# Fitting a minibinder to a WH2 domain-containing protein from Megasphaera

This site on a WH2 domain-containing protein from Megasphaera posed a problem of mixed chemistry. Nonpolar patches lay among charged side chains and exposed backbone groups, so a binder had to bury hydrophobic surface while leaving the polar atoms with partners.

Target sequence: MSYRTVLALNFDAERLRLLKHVSLISKAAVRAVTEEEKDETVGKLLGLSEDEIKEIAALAQESEEGVAIPEDAKPVTKEAIVLCGFDRSAAGELLEAIKRGKLKHVPLKAMLTPNNISWTLRTVLYELNEEHEQFKKMGSK

Starting minibinder, 65 residues: MLKLPEEFINYPSKKGIANLPDGLTVEENFQYYSEEFVKRVEAAQKLLQKILKEKATGKRKKKKQ

Predicted complex (target, then binder):
């Protein structure tokens, strides 16, 4: 029994169905995040207590404090997933299954970290999109 | 092909996102973060699995402070 979860944000019903199919092959459950749940923390959506969230967060480097979303930030509507409970091998299998299957790609993809376990999903979306755009610009030089 | 400038190898993620952009494998993505950050990400993933397994089997107790 695998304890892997894919948090899915901004998926429509068909894309969510496809994600569930590829995630099943990787023995991961898909947790679709509602718009209202974007204000909940990653850890809470995974069913963790506050103490359990702190236990994981304690693995973070001290200088990696969370960030606030600018009040003027545009909502992020791109599809996003957060891989929870994945080692490198499992993450690689999932990414390959996305590429070879009908999904083809998901624009925003992140692994759970000790830093982001305590963030809201809205913050994860914002920061992930910011890094996504930064990487695109740096890669195009 | 790598999409990030070489000076960003060992990039410490100030924001704590372990991004997996299109066009790179997990291994390629991880070479752009510091070794320490990657170790902590992997430790967090393992600890999460352990906690979830213990909760599912009724073996989870709060840690003493």
């Amino acid at each position: 029994m695998s304890y892997r979860t894919v948090l899915a944000l901004n998926f429509d019903a068909e894309r969510l169905r496809l994600l569930k199919h590829v995630s099943l092959i990787s023995k991961a459950a898909v947790r679709a995040v509602t718009e209202e749940e974007k204000d909940e923390t990653v850890g809470k959506l995974l069913g963790l207590s506050e103490d359990e969230i702190k236990e994981i967060a304690a693995l973070a480097q001290e200088s990696e404090e969370g960030v606030a979303i600018p009040e003027d930030a545009k909502p992020v509507t791109k599809e996003a997933i957060v891989l929870c409970g994945f080692d490198r091998s499992a993450a690689g299998e999932l990414l390959e299954a996305i590429k070879r299957g009908k999904l083809k790609h998901v624009p925003l993809k992140a692994m759970l970290t000790p830093n982001n376990i305590s963030w809201t999903l809205r913050t994860v979306l914002y920061e992930l999109n910011e890094e996504h755009e930064q990487f695109k610009k740096m890669g195009s030089k | 092909m790598l999409k990030l400038p070489e000076e960003f190898i060992n990039y410490p993620s100030k924001k704590g996102i372990a991004n997996l952009p299109d066009g790179l494998t997990v291994e390629e993505n991880f070479q752009y973060y510091s070794e320490e950050f990657v170790k902590r990400v992997e430790a967090a993933q393992k600890l999460l699995q352990k906690i979830l397994k213990e909760k599912a089997t009724g073996k989870r107790k709060k840690k003493k402070q």

All structures and effects on binding described here were computed rather than measured. Each candidate was made by mutating the best design so far, so mutated positions always belong to the binder.

## D22Y and K53R

Asp22 formed a hydrogen bond with target His105 and a salt bridge with target Lys109, while Lys53 lay against target Tyr3. The variant's affinity was estimated to be close to that of the starting design, which was retained. Tyr22 rested on His105, and Arg53 stayed on Tyr3. Aromatic packing may have offset the lost polar bonds.

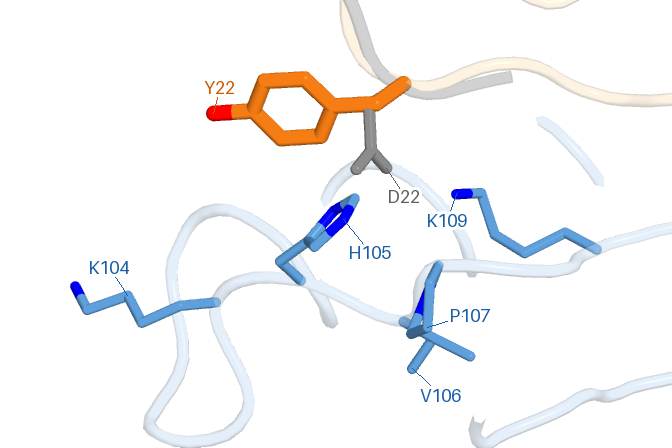
D22Y near target His105 and Lys109, with the old side chain gray, the new one orange and target residues blue. The close-ups each come from a single predicted structure, whose polar contacts are dashed; the description keeps to bonds found in a majority of the models.

## P5S and F8R

Pro5 and Phe8, in the binder's first helix, both touched target Met138. The predicted result was essentially unchanged binding. Neither replacement held a stable contact, but binder Tyr11 gained target Phe135 and the backbone of binder Gly16 bonded to target Asn116, possibly in compensation.

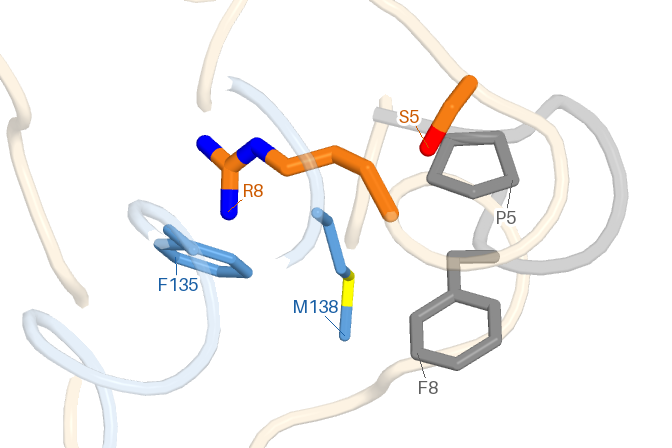
P5S and F8R near target Phe135 and Met138, with the old binder laid onto the new pose.

## K14R and Q45N

Lys14 grazed target Glu64 and Glu65. Gln45, in the third helix, hydrogen-bonded to the target backbone at Leu83, Gly85, Phe86 and Leu112. When modeled, the pair appeared to enhance binding, and this candidate became the best design so far.

Arg14 formed a salt bridge with target Glu131. Asn45 kept the backbone bonds except that to Leu83, and packed against target Leu112 in place of Met111. Either the new charge pair or a neater fit of the shorter amide could explain the gain.

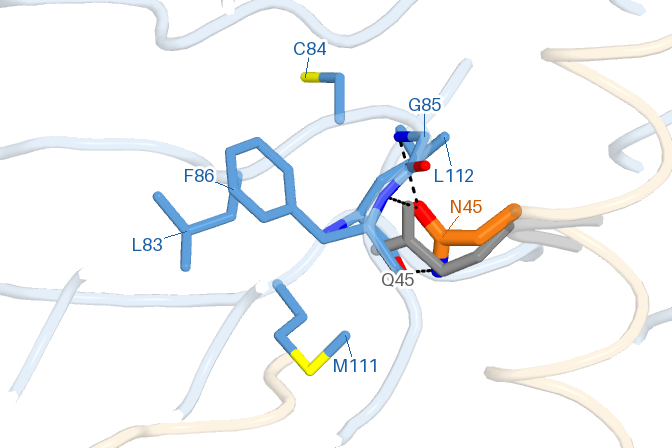
Q45N among target Leu83, Gly85, Phe86 and Leu112.

## V38F and R40H

Val38 scarcely reached target Arg88, while Arg40 bonded to the backbone of target Leu59 and lay along Ala60 and Gln61. Affinity was estimated to be lower than that of the best design so far. His40 kept the backbone bond but left Ala60. Phe38 settled against Arg88, which lost its salt bridge to binder Glu27. The ring may have disturbed that pairing, although neither mutation was tested alone.

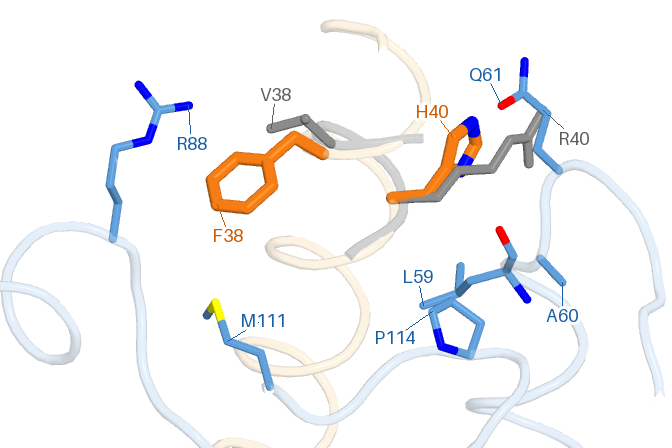
V38F and R40H with target Leu59, Ala60, Gln61 and Arg88.

## Y11F and L20Q

Tyr11 hydrogen-bonded to target Gln134 and touched Met138. Leu20, in a loop, nestled among target Leu83, Leu95, Lys109 and Met111. On balance, binding was predicted to be unaffected. Phe11 lay against target Glu131 and Gln134. Gln20 lost Leu83 and Met111 but retained Leu95 and the backbone-to-backbone bond with Lys109, perhaps enough to hold the loop.

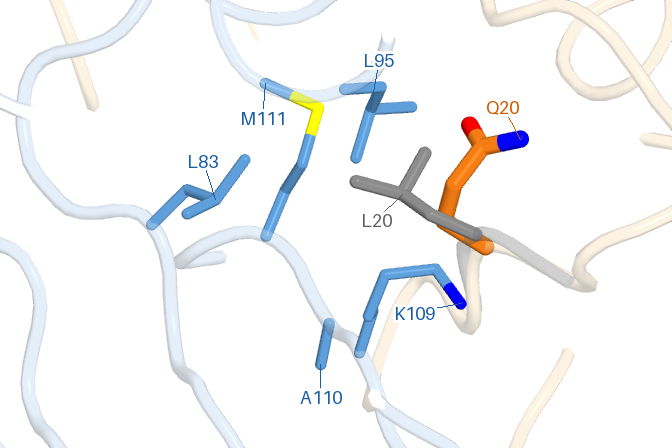
L20Q beside target Leu83, Leu95, Lys109 and Met111.

## F30Q and V41Q

Phe30, in the second helix, contacted target Arg88 and Met111, and Val41 touched target Thr113. In the model, the glutamines appeared to leave binding much as it was. Gln30 hydrogen-bonded to Arg88, while Gln41 reached both Thr113 and Met111, plausibly covering surface that the ring had vacated.

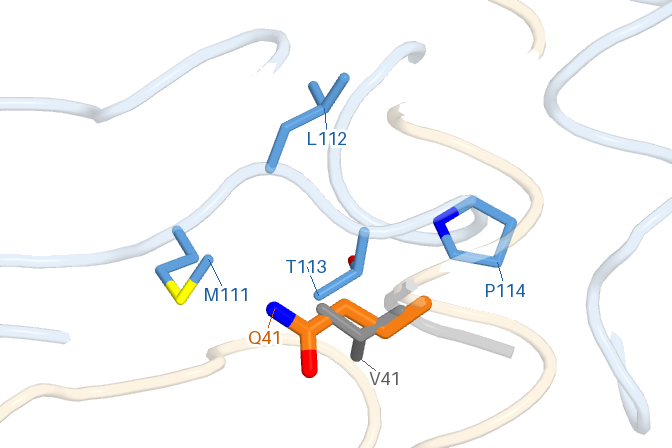
V41Q beside target Met111 and Thr113.

## E36K and L47I

Glu36 only brushed target Gln61, whereas Leu47 sat against a target helix at Glu55, Ile56 and Leu59. Estimated affinity fell below that of the best design so far. Lys36 remained peripheral, but Ile47 lost Leu59, and binder Ile51 and Lys55 lost packing against target Ile56 and Glu52, respectively. Branching nearer the backbone may have spoiled the fit between the helices, though the charge reversal could also have contributed.

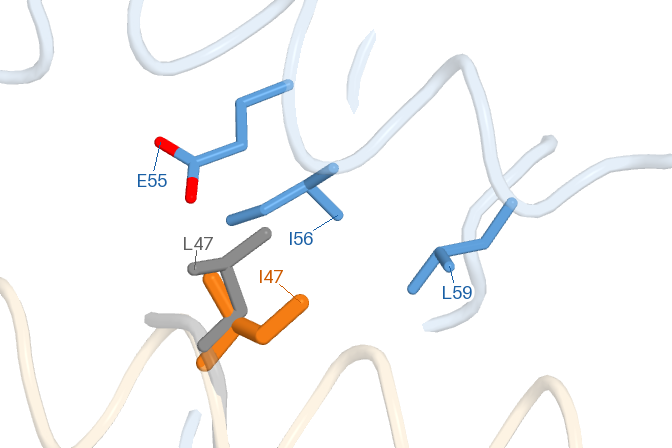
L47I facing target Glu55, Ile56 and Leu59.

## R14K and A44L

Arg14 paired with target Glu131, and Ala44 rested on target Pro114. The prediction here was far poorer binding. Lys14 lost the salt bridge. Leu44 touched target Ile56, Leu112, Thr113 and Pro114, yet its binder neighbors Asn45, Leu47 and Leu48 all lost some packing. The larger side chain probably wedged the helix away, although its effect could not be separated from that of R14K.

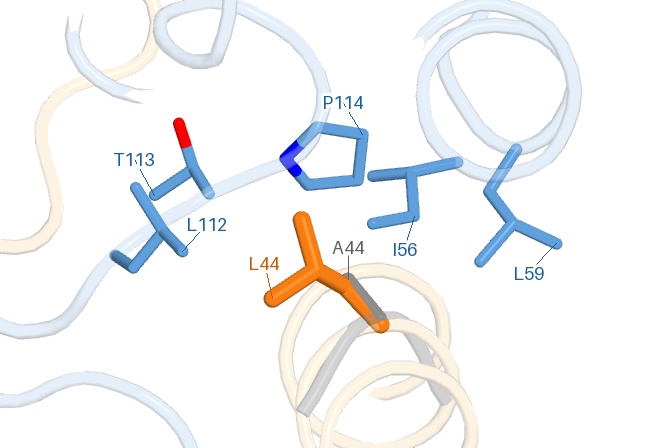
A44L among target Ile56, Leu112, Thr113 and Pro114.

## Y11R, N19Q, P21A and E27D

Tyr11 contacted target Gln134 and Met138, and Asn19 touched target Leu128 and hydrogen-bonded to Glu131. Pro21 lay on target Phe135, and Glu27 paired with target Arg88. Modeled together, the mutations appeared to strengthen binding, and all four were carried forward.

Arg11 formed a salt bridge with Glu131, and Gln19 stretched along target Leu128, Glu131, His132 and Phe135. Ala21 and Asp27 kept their predecessors' partners, while binder Phe8, Ile17 and Tyr32 gained contacts on the helix bearing Glu131. Broader coverage of that target helix was a likely cause, but no single mutation could be credited.

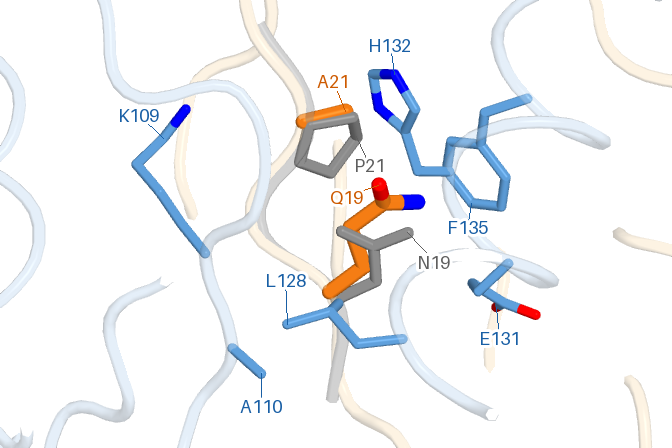
N19Q and P21A with target Leu128, Glu131, His132 and Phe135.

## Q19Y and Y33N

Gln19 lay along that same target helix, where binder Tyr33 hydrogen-bonded to Glu131. This candidate's affinity was estimated to be lower than that of the best design so far. Tyr19 preserved the packing and added a hydrogen bond to target His132, but Asn33 had no lasting contact. Losing Tyr33 may have outweighed the new bond, or the ring at position 19 may have fitted poorly.

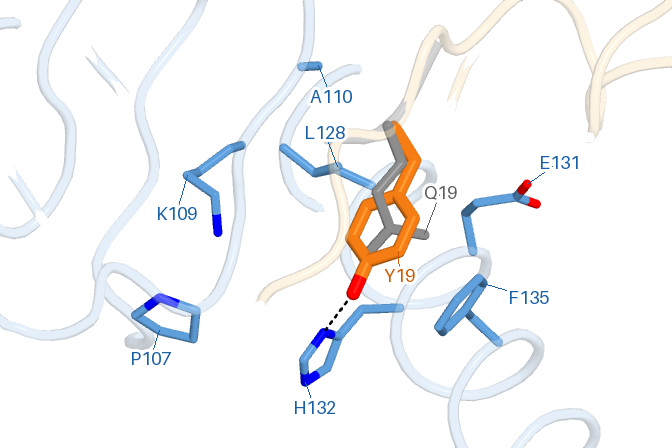
Q19Y near target Leu128, Glu131, His132 and Phe135.

## L2K and R40Q

Leu2 skimmed target Gly139, and Arg40 bonded to the backbone of target Leu59 beside Ala60 and Gln61. The computed verdict was little change in binding. Lys2 found no stable partner, and Gln40 gave up the bond while resting against target Ala60 and Pro114. That bond therefore seemed dispensable.

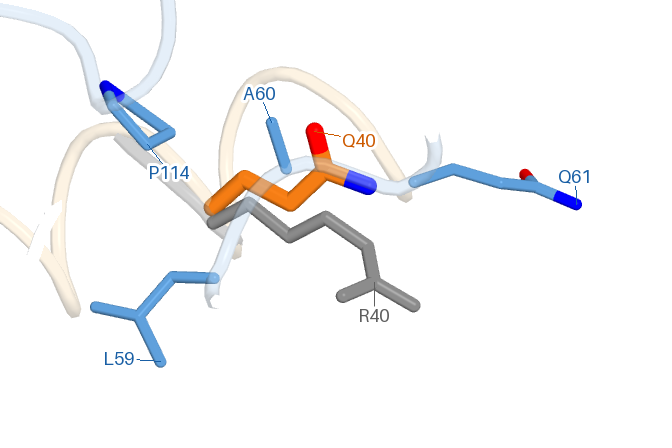
R40Q beside target Leu59, Ala60, Gln61 and Pro114.

## R11F and L20W

Arg11 paired with target Glu131, while Leu20 fitted against target Leu95, Lys109 and Met111. As modeled, the aromatic replacements appeared to impair binding. Phe11 made no steady contact. Trp20 additionally reached target Ala91 and Ala110, but hydrogen bonds from binder Tyr33 to target Glu131 and from binder Asn45 to target Phe86 disappeared. The bulky indole may have strained the wider interface, with the lost salt bridge another possible cost.

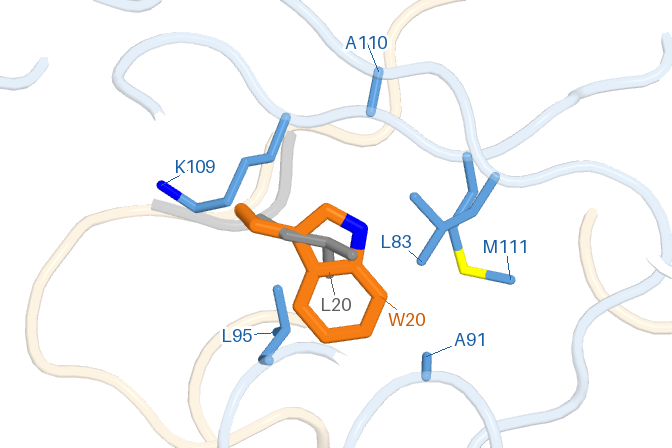
L20W among target Ala91, Leu95, Lys109 and Met111.

## R14S and I17V

By this stage Arg14 had no persistent contact, while Ile17 lay among target Trp119, Glu127, Leu128 and Glu131. Estimated affinity stayed close to that of the best design so far. Ser14 was likewise unengaged, and Val17 kept the same neighbors, suggesting that a slightly smaller hydrophobic residue sufficed.

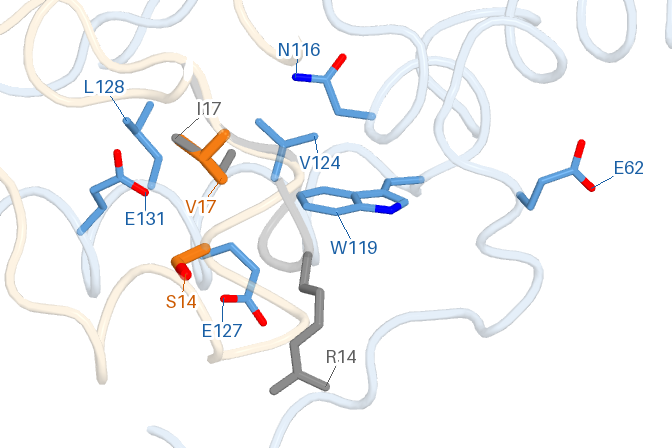
R14S and I17V with target Trp119, Glu127, Leu128 and Glu131.

## F8L and V26L

Phe8 touched target Gln134 and Phe135, and Val26 touched target Arg88 and Ala91. Overall, no clear change in binding was predicted. Leu8 moved to target Met138, which binder Pro5 relinquished, and Leu26 kept the valine's partners. One set of nonpolar contacts had apparently replaced a comparable set.

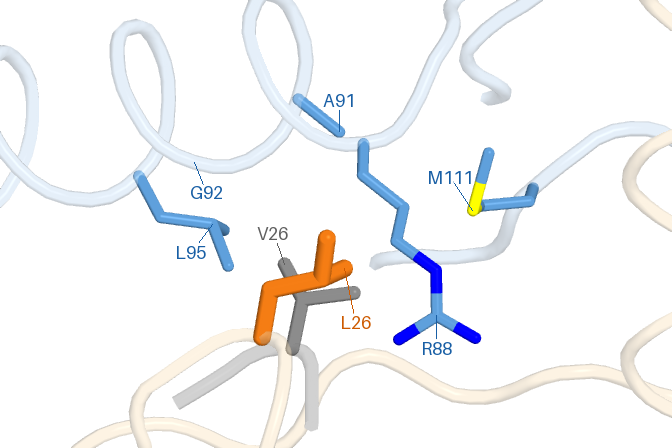
V26L near target Arg88 and Ala91.

## Q49M and A56Y

Gln49 hydrogen-bonded to the backbone of target Gly85 and, like Ala56, touched target Tyr3. The modeled pair appeared to leave binding unaffected. Met49 lost the bond but lay against target Tyr3, Arg4 and Gly85, while Tyr56 stayed on Tyr3. Extra packing may have balanced the polar loss.

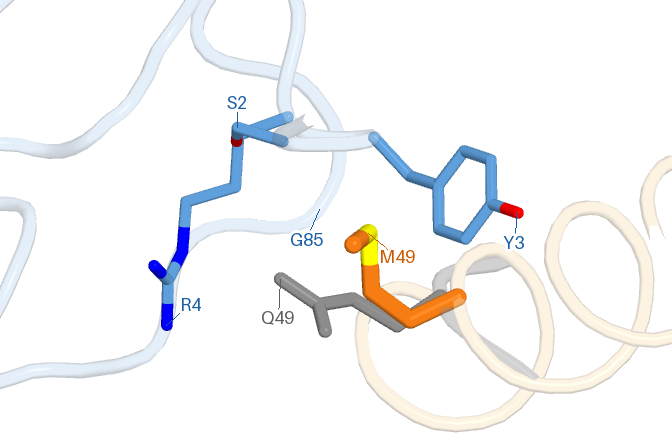
Q49M beside target Tyr3, Arg4 and Gly85.

## V26I and A56S

Val26 contacted target Arg88 and Ala91, and Ala56 contacted target Tyr3. The variant was estimated to match the best design so far fairly closely in affinity. Ile26 extended to target Gly92 and Leu95, and Ser56 hydrogen-bonded to Tyr3. The contacts did not clearly explain why these additions brought no benefit.

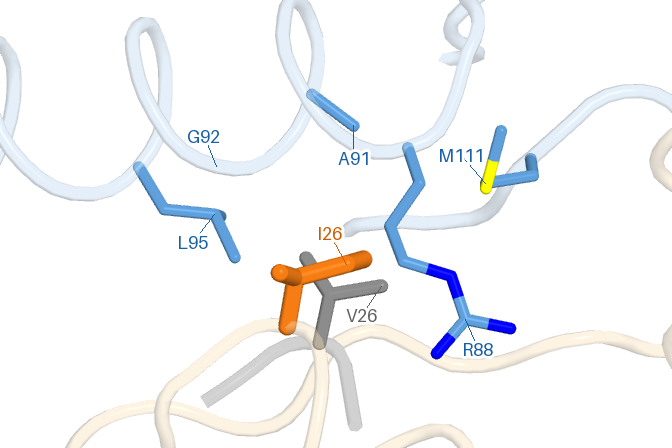
V26I facing target Arg88, Ala91, Gly92 and Leu95.

## L20R, D27I, L47K and L52W

Leu20 lay against target Leu95, Lys109 and Met111, and Asp27 paired with target Arg88. Leu47 touched target Glu55, Ile56 and Leu59, and Leu52 touched target Tyr3. The net prediction was much weaker binding.

The binder shifted on the target. Arg20 abandoned its patch and the Lys109 backbone bond for a salt bridge with target Glu127, and Ile27 could not pair with Arg88. Lys47 bridged to Glu55 but lost Leu59, while Trp52 added target Arg4 and Leu46. Placing charges on nonpolar surfaces was plausibly costly, although the four effects could not be separated.

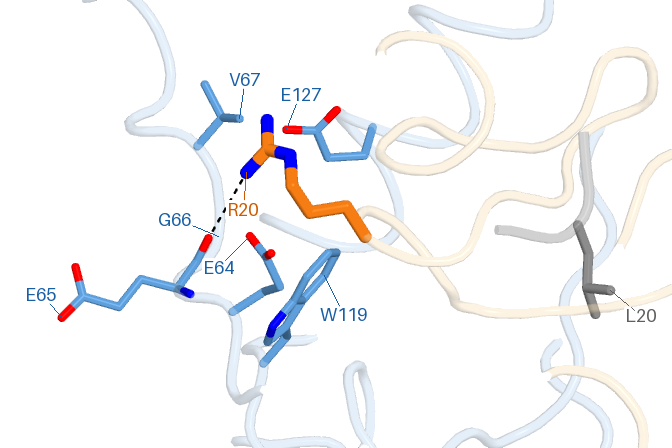
L20R with target Trp119 and Glu127, the old binder superimposed on the new pose.

## R11V and K53R

Arg11 formed a salt bridge with target Glu131, and Lys53 rested on target Tyr3. In the model, these mutations appeared to make little difference to binding. Val11 merely grazed target Met138, Arg53 stayed on Tyr3, and binder Gln19 gained a bond to the Glu131 backbone. The salt bridge from position 11 thus seemed replaceable.

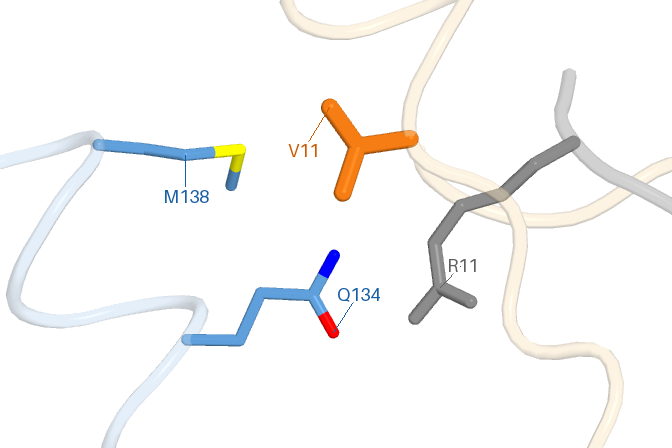
R11V near target Gln134 and Met138, with the old binder laid onto the new pose.

## L2I and P12R

Leu2 made only glancing contact with target Gly139, and Pro12 had no regular partner. Affinity was estimated to be higher than that of the best design so far, and both mutations were kept. Ile2 made no stable contact, but Arg12 paired with target Glu131, and binder Lys15 with target Glu127. These salt bridges probably outweighed contacts lost nearby, though removing proline may also have altered the first helix, and L2I was not tested separately.

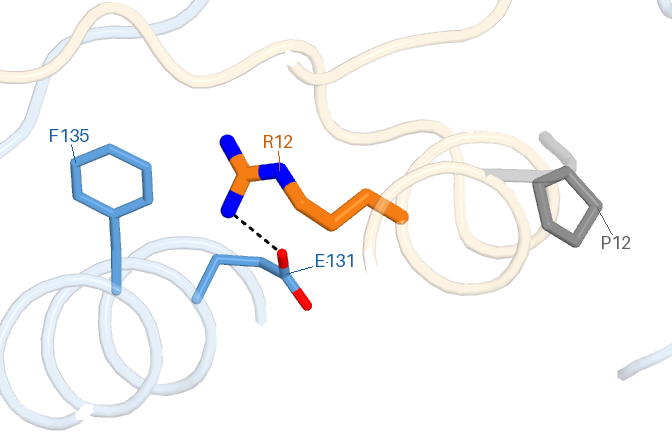
P12R near target Glu131 and Phe135, the old binder superimposed on the new pose.

## L2I, Y11R, P12R, K14R, N19Q, P21A, E27D and Q45N together

This last candidate was the best overall. It was predicted to bind far better than the starting design, and its interface was modeled with confidence.

Final sequence: MIKLPEEFINRRSRKGIAQLADGLTVDENFQYYSEEFVKRVEAANKLLQKILKEKATGKRKKKKQ

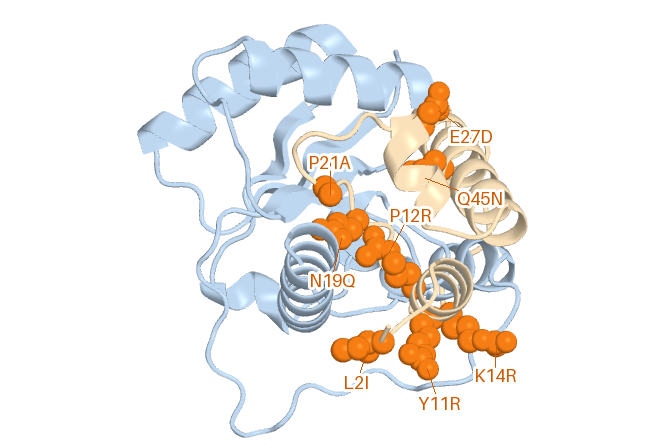
The whole final complex, with the target pale blue, the binder pale orange and side chains that differ from the start as orange spheres.

## What this target wants from a binder

The predictions favored a binder loop bonded through the backbones of Gly16, Ala18 and Leu20 to target Thr113, Met111 and Lys109, with medium-sized, uncharged side chains at positions 17 and 20. On the third helix they favored a small residue at 44, an amide at 45 to meet the target backbone, and leucines at 47 and 48 against the patch around target Ile56.

Around this core, the favored charges complemented the target. Every predicted improvement included a first-helix arginine that reached target Glu131, although only Arg12 held that pairing at the end, with Lys15 meeting target Glu127. Acidic binder residues at 27 and 42 paired with target Arg88. Binder positions 8, 26, 53 and 56 tolerated the replacements tried.

The predictions argued against added bulk at 38 and 44, tryptophan or arginine at 20, isoleucine or lysine at 47, and Q19Y combined with Y33N. Each warning came from mutations made in combination, but a pattern recurred: a larger side chain could gain contacts of its own while the binder lost others elsewhere.